Improving a nanobody against RNA polymerase Rpb6

The starting design is a nanobody that rests mostly on loops of its target, the eukaryotic RNA polymerase subunit Rpb6.

Target: MGGGEDPDNADPNDDNVVVSGDASAAAAAREAAKNTVTSEKDKKVPNDKRTTTPYMTKYEKARVLGTRALQISGNAPVLIDVEGMTDPLQIAAKELQEKKIPLVVRRYLPDGFYEDWTCEELLT

Starting design: EVQLVESGGGLVQAGGSLGLSCSASGLTISDDIMGWYRQAPGKQREFVARIGDNGNTYYADTVKGRFTISRDNAKNTVYLQMNSLKPEDTAVYYCSSHNEIRPAYWGQGTLVTVSS

The two are predicted to dock like this:
């Protein structure tokens, strides 16, 4: 499936999106997306109207580090100086500290709308 | 047991004002995103207003400038002040509370009727 070729928006199946927020709303949005290509774009909260915490939560941090470590284990380019590190989780933790993780945290709200937060912009 | 209880609904004439409140028990709202939604008879539930734990607010275009959401974390309560009410604002208004760790909770709803 070539769903990642929309140049104007993040593909919801993109390996670079980490899902957070209301689990019931996220599951419902995933089901709706199977039936339509464009409905998820219409549910994005504009960045200047976001209402969730600017801090990466403990739950999101665990999800981000795990996802990034898997990518590094699969030979994704590392975006920091590894300085002798070989453990993908250790490398991901350093990337997070340096704000280099190229992932987006997508927070679903109860009504099915979502906020996208980059790992760079989230405070730790 | 978690409960969200809306109050303040009632009958009001067009052009009037009404304040809603939503009191939470069994959870602390200070880390939650709080929201108001409404459902008119025969229509789908629609977003009205949202306030984040950081105090940022967001409103549906149909209510901007007329409605104000606020929160009082010390009282574990969120509010919706509705001004310049119109007949199309008639609906059951629902409070919601969620964060990324647990599913959303919803209140039972409070009916607002705006007569022309």
């Amino acid at each position: 499936m070539g769903g990642g070729e929309d140049p104007d928006n993040a593909d919801p199946n993109d390996d670079n999106v980490v899902v957070s927020g209301d689990a019931s709303a996220a599951a419902a949005a995933r089901e709706a997306a199977k039936n339509t290509v464009t409905s998820e774009k219409d549910k994005k909260v504009p960045n200047d109207k976001r209402t969730t915490t600017p801090y990466m939560t403990k739950y999101e941090k665990a999800r981000v580090l795990g996802t990034r470590a898997l990518q590094i284990s699969g030979n994704a380019p590392v975006l920091i100086d590894v300085e002798g590190m070989t453990d993908p989780l250790q490398i991901a933790a350093k990337e997070l500290q340096e704000k280099k993780i190229p992932l987006v945290v997508r927070r679903y709200l109860p009504d099915g709308f979502y906020e996208d937060w980059t790992c760079e912009e989230l405070l730790t | 047991e978690v409960q969200l209880v809306e109050s303040g609904g009632g009958l009001v004439q067009a052009g009037g004002s009404l304040g809603l409140s939503c009191s939470a028990s069994g959870l602390t709202i200070s880390d939650d995103i709080m929201g108001w939604y409404r459902q008119a008879p025969g229509k789908q539930r629609e977003f009205v207003a949202r306030i984040g734990d950081n105090g940022n607010t967001y409103y549906a275009d149909t209510v901007k400038g007329r409605f104000t959401i606020s929160r009082d974390n010390a009282k574990n309560t969120v509010y919706l002040q509705m001004n310049s009410l119109k007949p199309e604002d008639t609906a059951v208004y629902y409070c919601s509370s969620h964060n990324e760790i647990r599913p959303a909770y919803w209140g039972q709803g409070t009916l607002v009727t705006v007569s022309s």

All structures and binding effects here come from a computer model rather than from measurement. Residues are numbered sequentially along each chain, without an antibody numbering scheme.

The binder's CDR1 and CDR2 loops meet target K49, T51 and T52 through I33, R50 and Y58, and binder R50 also forms a salt bridge with target D111. In CDR3, H98 lies on target L109 and P110, E100 reaches target T57 and Y59, and the A104 backbone hydrogen-bonds to target D22. Framework residues Y37 and W106 cover target D111 and P110, respectively. Each step makes replacements in the best design so far and is compared with it.

Step 1. Binder R50 bridges to target D111, D53 grazes target T53, and H98 rests on target L109 and P110. What does R50T/D53S/H98Y do? Prediction: the variant binds more weakly. It has no reliable pose, so its contacts are unknown. Threonine lacks arginine's reach, which may matter, but the replacements cannot be judged separately.

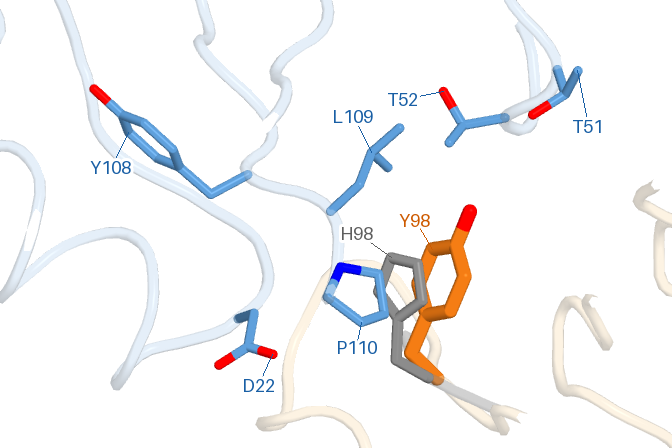
H98Y near target D22, L109 and P110, with the old side chain gray, the new one orange and target residues blue. Each close-up shows one of several predicted models, with close polar atoms joined by dashes; a bond that most other predictions lack is treated as absent in the text.

Step 2. Besides its salt bridge, binder R50 lies against target T51 and L109, while G52 skims target T51 and I101 skims target Y59. How does R50N/G52D/I101Q fare? Prediction: weaker binding, with no settled placement. A shorter residue at 50 may again fall short, and aspartate adds a side chain where glycine needed no room.

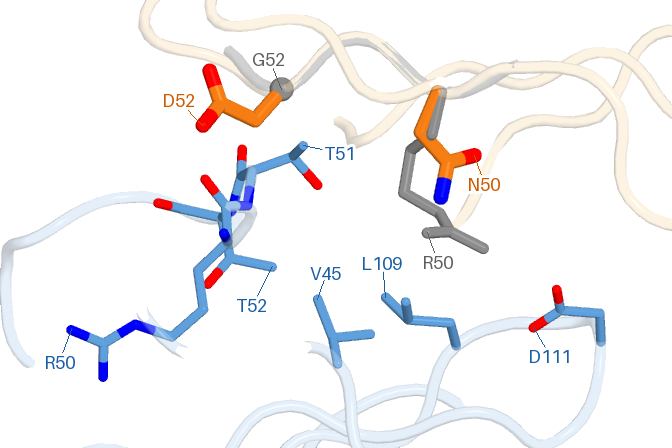
R50N/G52D overlaid on the earlier pose, near target T51, T52, L109 and D111.

Step 3. Binder G52 and N54 lightly touch target T51, and A104 sits on target P110 with its backbone bonded to target D22. What follows from G52L/N54L/A104Y? Prediction: the design binds far more weakly. The model cannot place it with confidence. Every new side chain is larger or greasier, so crowding is plausible.

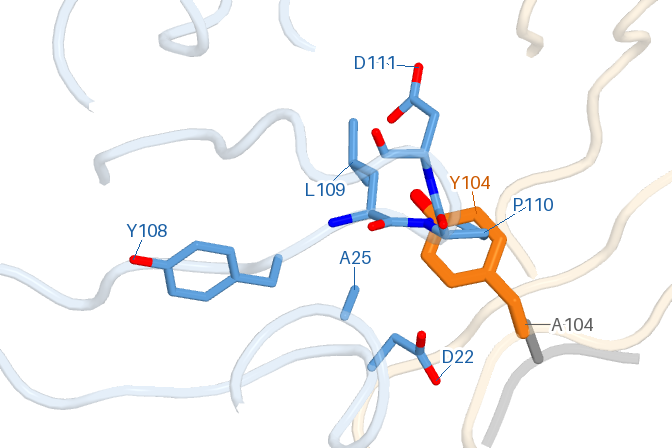
A104Y overlaid on the earlier pose, near target D22, L109 and P110.

Step 4. Binder I33 lies on target T52, D53 brushes target T53, and E100 hydrogen-bonds to target T57 beside target Y59. What about I33Y/D53N/E100Y? Prediction: binding is much weaker, and the pose is uncertain. Glutamate can accept a hydrogen bond from a threonine hydroxyl, an arrangement that a rigid ring may be unable to copy.

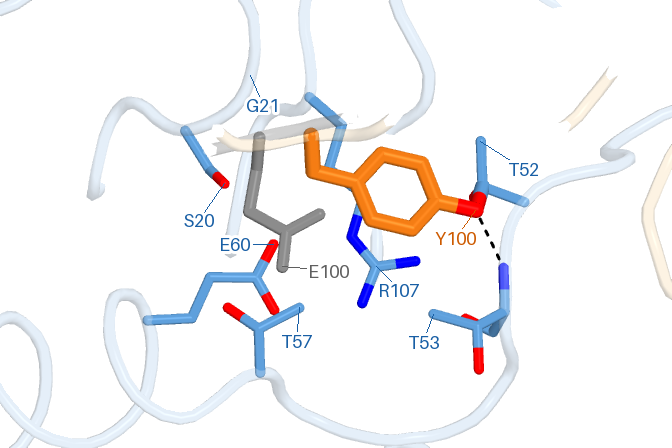
E100Y near target S20, G21, T57 and E60.

Step 5. Binder D53 and N54 sit at the edge of the target's T51 to P54 loop, and A104 meets target D22 and P110. What comes of D53T/N54Y/A104E? Prediction: this one binds far more weakly, without a dependable pose. Glutamate at 104 could be repelled by target D22, though its bulk or the CDR2 replacements could also be responsible.

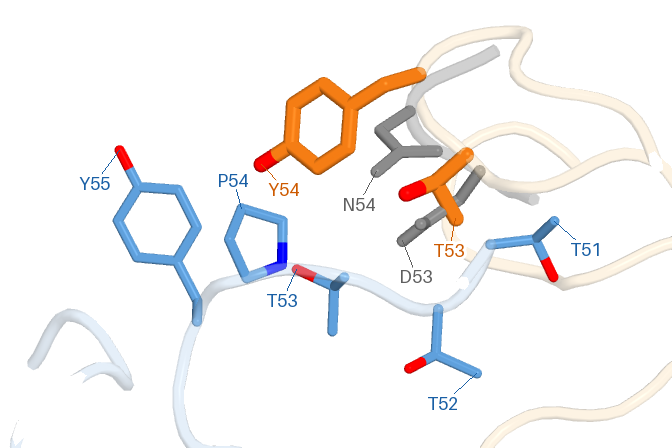
N54Y/D53T beside target T51, T52, T53 and P54.

Step 6. Binder D53 just reaches target T53, Y58 lies on target K49 and T51, and A104 rests on target P110. How does D53F/Y58H/A104G compare? Prediction: it binds more weakly. No trustworthy pose shows why. Glycine may loosen the backbone that bonds to target D22, and phenylalanine puts an oily ring beside a polar loop.

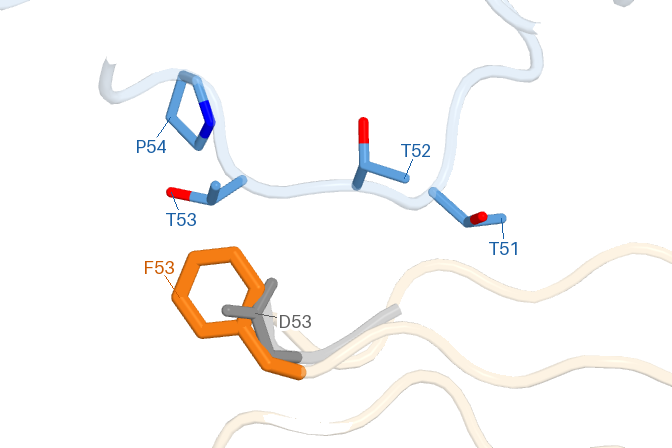
D53F beside target T51, T52, T53 and P54.

Step 7. Binder N56 grazes target T51, H98 lies on target L109 and P110, and R102 grazes target D22. What does N56Y/H98Y/R102T bring? Prediction: the design binds more tightly, and all three replacements are carried forward. Y98 spans target G21, D22 and P110, while Y56 makes no lasting contact and T102 only brushes target D22. Binder R50 gains a hydrogen bond to the target T51 backbone. The larger ring at 98, well suited to lying on glycine and proline, is a likely contributor. It was also present in step 1, so its company evidently matters.

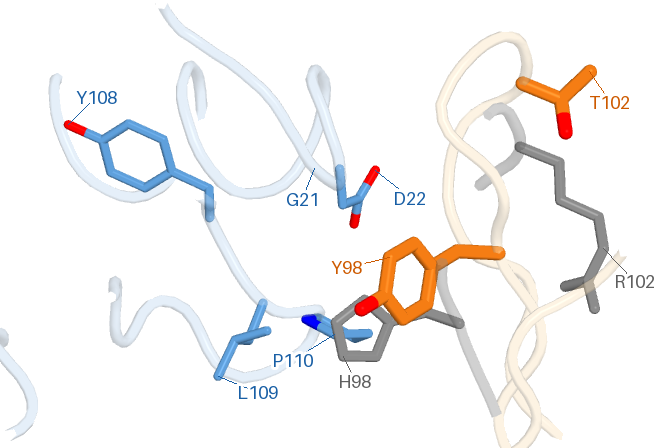
H98Y/R102T near target G21, D22, L109 and P110.

Step 8. Binder R50 now hydrogen-bonds to target T51, E100 bonds to target S20 and T57, and T102 skims target D22. What happens with R50Y/E100W/T102H? Prediction: much weaker binding, with no clear pose. Two flexible, charged side chains become rings, which probably cannot reproduce their hydrogen bonds.

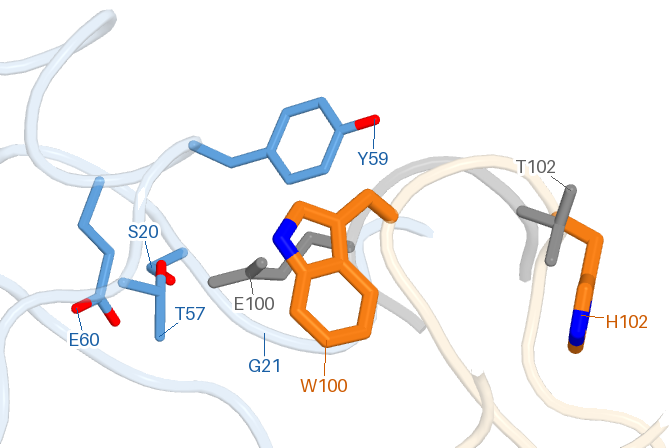
E100W/T102H overlaid on the earlier pose, near target S20, T57, Y59 and E60.

Step 9. Binder Y59 brushes target T51, S96 brushes target P110, and E100 makes its hydrogen bonds close to the like-charged target E60. Where does Y59F/S96P/E100F lead? Prediction: the variant binds far more weakly and cannot be placed reliably. Phenylalanine removes the possible repulsion but also the side-chain hydrogen bonds, and proline may distort the base of CDR3.

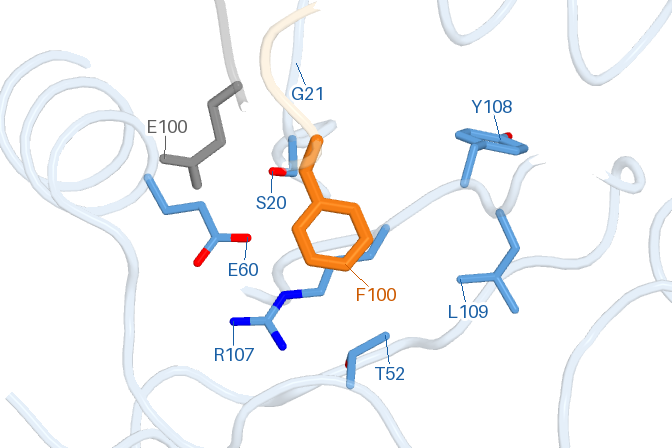
E100F near target S20, G21, E60 and R107.

Step 10. Binder E100 bonds to target S20 and T57, I101 leans on target Y59, and P103 lightly touches target D22 and S24. What is the effect of E100Y/I101L/P103G? Prediction: binding weakens sharply, and the placement is doubtful. A ring at 100 is again a suspect, and trading proline for glycine may make the loop floppier.

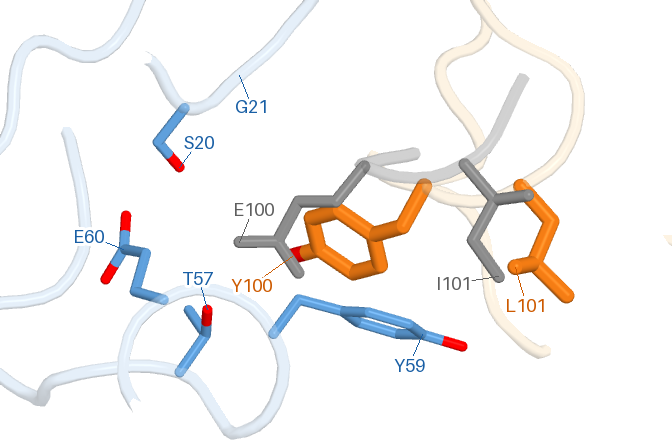
E100Y/I101L overlaid on the earlier pose, near target S20, T57, Y59 and E60.

Step 11. Binder N54, in CDR2, has no persistent contact with the target. What does N54D do by itself? Prediction: it binds more tightly, and D54 is kept. The credit belongs to this replacement alone, yet the aspartate only grazes target T53, so the contacts do not explain the gain. A small polar residue may suit this edge better than the leucine and tyrosine tried earlier.

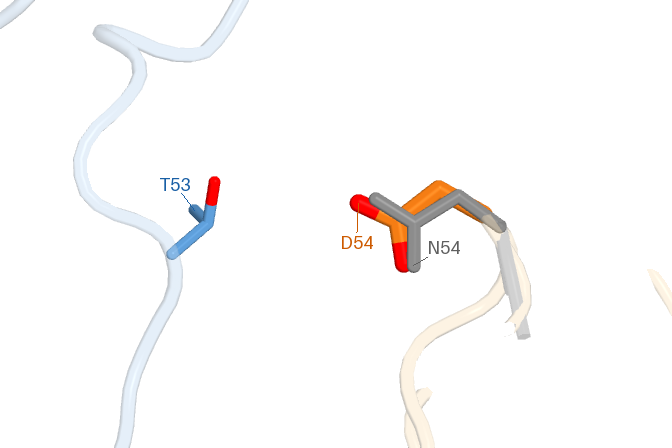
N54D beside target T53.

Step 12. Binder Y58 lies on target T51 and T52 and bonds to the target T53 backbone, while binder Y59 skims target T51 and S96 skims target P110. How does Y58H/Y59M/S96N turn out? Prediction: tighter binding, so all three are carried forward. H58 keeps only target T51, M59 has no stable contact, and N96 settles on target P110. Binder Y56 now lies on target T52 and T53, and E100 gains a backbone-to-backbone bond with target G21. In exchange, E100 loses its bond to target S20, and binder R50 gives up target L109 and the T51 backbone. The benefit may come from this overall reseating, since Y58H was also part of the weaker variant in step 6.

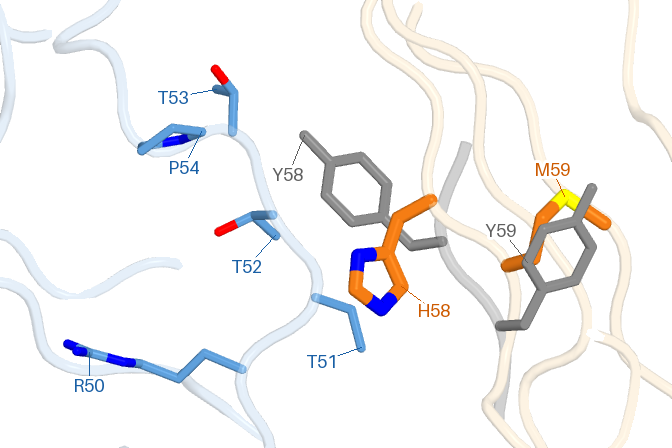
Y58H/Y59M near target T51, T52, T53 and P54.

Step 13. Binder R50 hydrogen-bonds to target T51, Y98 covers target G21, D22 and P110, and the A104 backbone now bonds to target S24. What results from R50K/Y98D/A104T? Prediction: the design binds much more weakly, with no convincing pose. Aspartate removes the ring and brings negative charge toward target D22, a likely cost. Lysine keeps arginine's charge but not its hydrogen-bonding geometry.

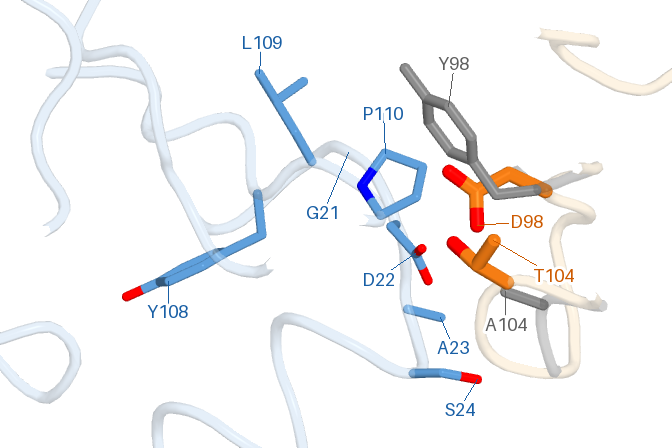
Y98D/A104T overlaid on the earlier pose, near target G21, D22, S24 and P110.

Step 14. Binder Y98 lies across target G21, D22 and P110, I101 rests on target Y59, and P103 brushes target S24. How about Y98F/I101V/P103D? Prediction: it binds more weakly. F98 keeps the same partners and D103 gains a hydrogen bond to target S24, but V101 leaves target Y59 and merely grazes target A23. The lost packing may outweigh the new bond, though the missing tyrosine hydroxyl or proline stiffness could also count.

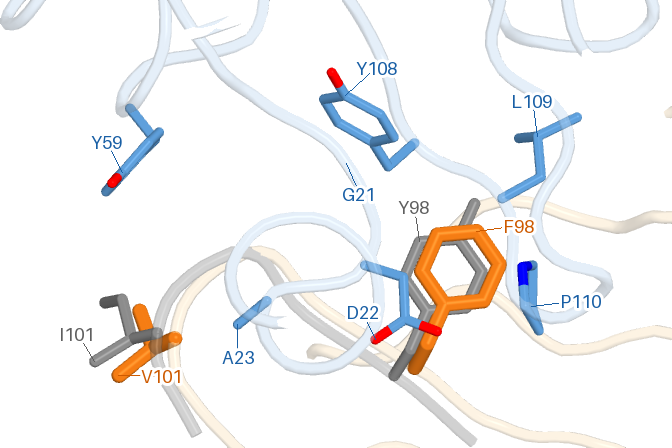
Y98F/I101V near target G21, D22, A23, Y59 and P110.

Step 15. Binder Y56 covers target T52, T53 and P54, Y98 sits on target G21, D22 and P110, and E100 bonds to target G21 and T57. What does Y56N/Y98H/E100L give? Prediction: far weaker binding, and an unresolved pose. Positions 56 and 98 return to their smaller starting residues, probably covering less surface, and leucine's side chain cannot bond to target T57.

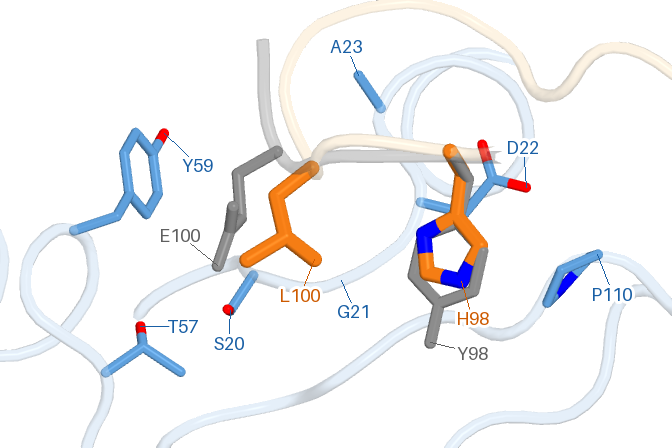
E100L/Y98H overlaid on the earlier pose, near target G21, D22, T57 and P110.

Step 16. Binder Y56 rests on target T52 to P54, while N96 and Y98 share target P110. What follows from Y56N/N96Y/Y98D? Prediction: the variant binds far more weakly. With no reliable pose, one can only infer that a new ring at 96 does not make up for those removed at 56 and 98.

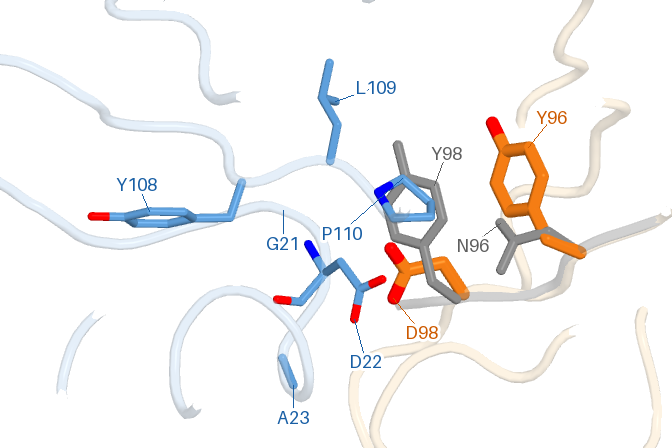
Y98D/N96Y overlaid on the earlier pose, near target G21, D22 and P110.

Step 17. Binder R50 and Y56 together hold target T51 to P54, and Y98 lies by target D22 and P110. How does R50Y/Y56R/Y98R perform? Prediction: binding is much weaker, and the model finds no firm placement. Arginine at 98 could in principle pair with target D22, but these shallow surfaces may favor flat rings at 56 and 98.

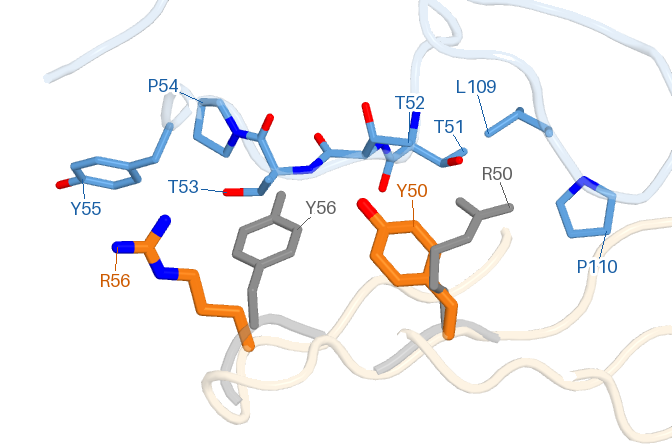
R50Y/Y56R overlaid on the earlier pose, near target T51, T52, T53 and P54.

Step 18. Binder R50 bonds to target T51, N96 touches target P110, and E100 bonds to target G21 and T57. What happens with R50Y/N96D/E100M? Prediction: it binds far more weakly, with its pose left uncertain. Methionine has glutamate's reach without its strong hydrogen bonding, and aspartate at 96 may sit uneasily near target D111.

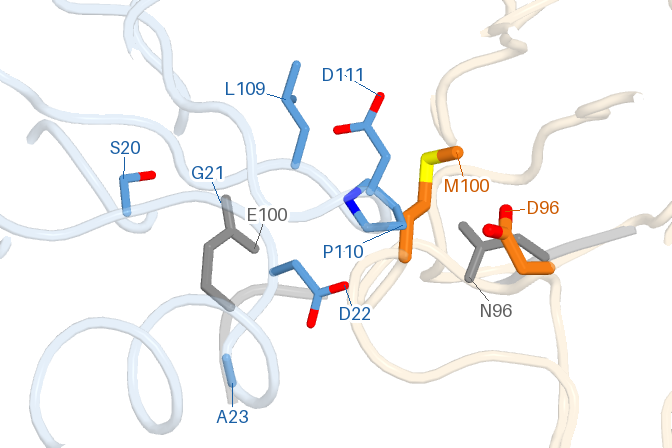
E100M/N96D overlaid on the earlier pose, near target G21, D22, P110 and D111.

Step 19. The backbone of binder N99 hydrogen-bonds to the backbone of target A23. What does N99M do alone? Prediction: the design binds far more weakly and has no dependable pose. A backbone bond need not depend on the side chain, so the contact does not explain the loss. Asparagine may help hold CDR3 in the shape that this pairing requires.

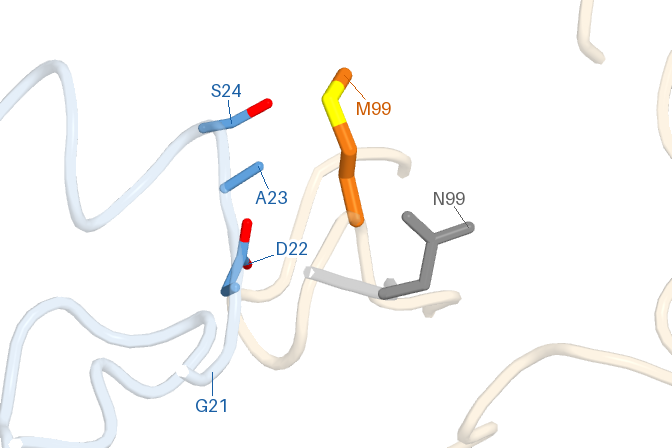
N99M overlaid on the earlier pose, near target G21, D22, A23 and S24.

The best design overall comes from step 12 and carries N54D/N56Y/Y58H/Y59M/S96N/H98Y/R102T. It is predicted to bind far more tightly than the start, with a confidently modelled interface.

Final design: EVQLVESGGGLVQAGGSLGLSCSASGLTISDDIMGWYRQAPGKQREFVARIGDDGYTHMADTVKGRFTISRDNAKNTVYLQMNSLKPEDTAVYYCNSYNEITPAYWGQGTLVTVSS

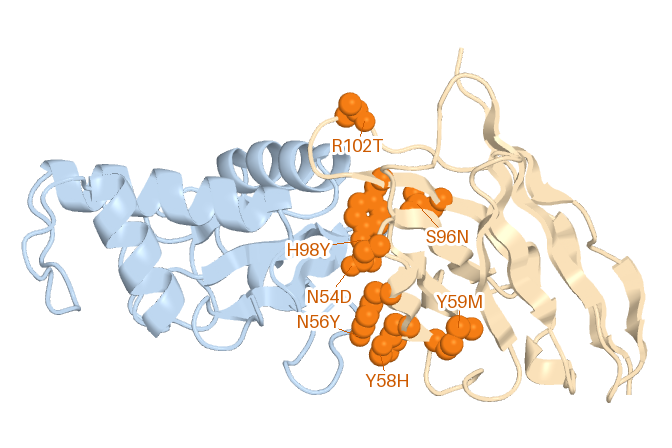
The whole final complex, with the target pale blue, the binder pale orange and side chains that differ from the start as orange spheres.

The predictions favor a binder that holds three parts of this target. At target P110 and D111, they favor aromatic cover from binder Y37, Y98 and W106, with N96 alongside. Along target G21 to S24, they favor backbone hydrogen bonds from binder N99, E100 and A104, with E100 also bonding to target T57 and I101 leaning on target Y59. At target T51 to P54, they favor arginine at binder 50 for hydrogen bonding, rings at 47, 56 and 58 for packing, and aspartate at 54 on the edge.

They argue against methionine at binder 99, aromatic or oily residues at 100, charge at 98, and replacing R50 or A104. Only the preferences at 54 and 99 rest on single replacements; the others are inferred from contacts and from replacements made together.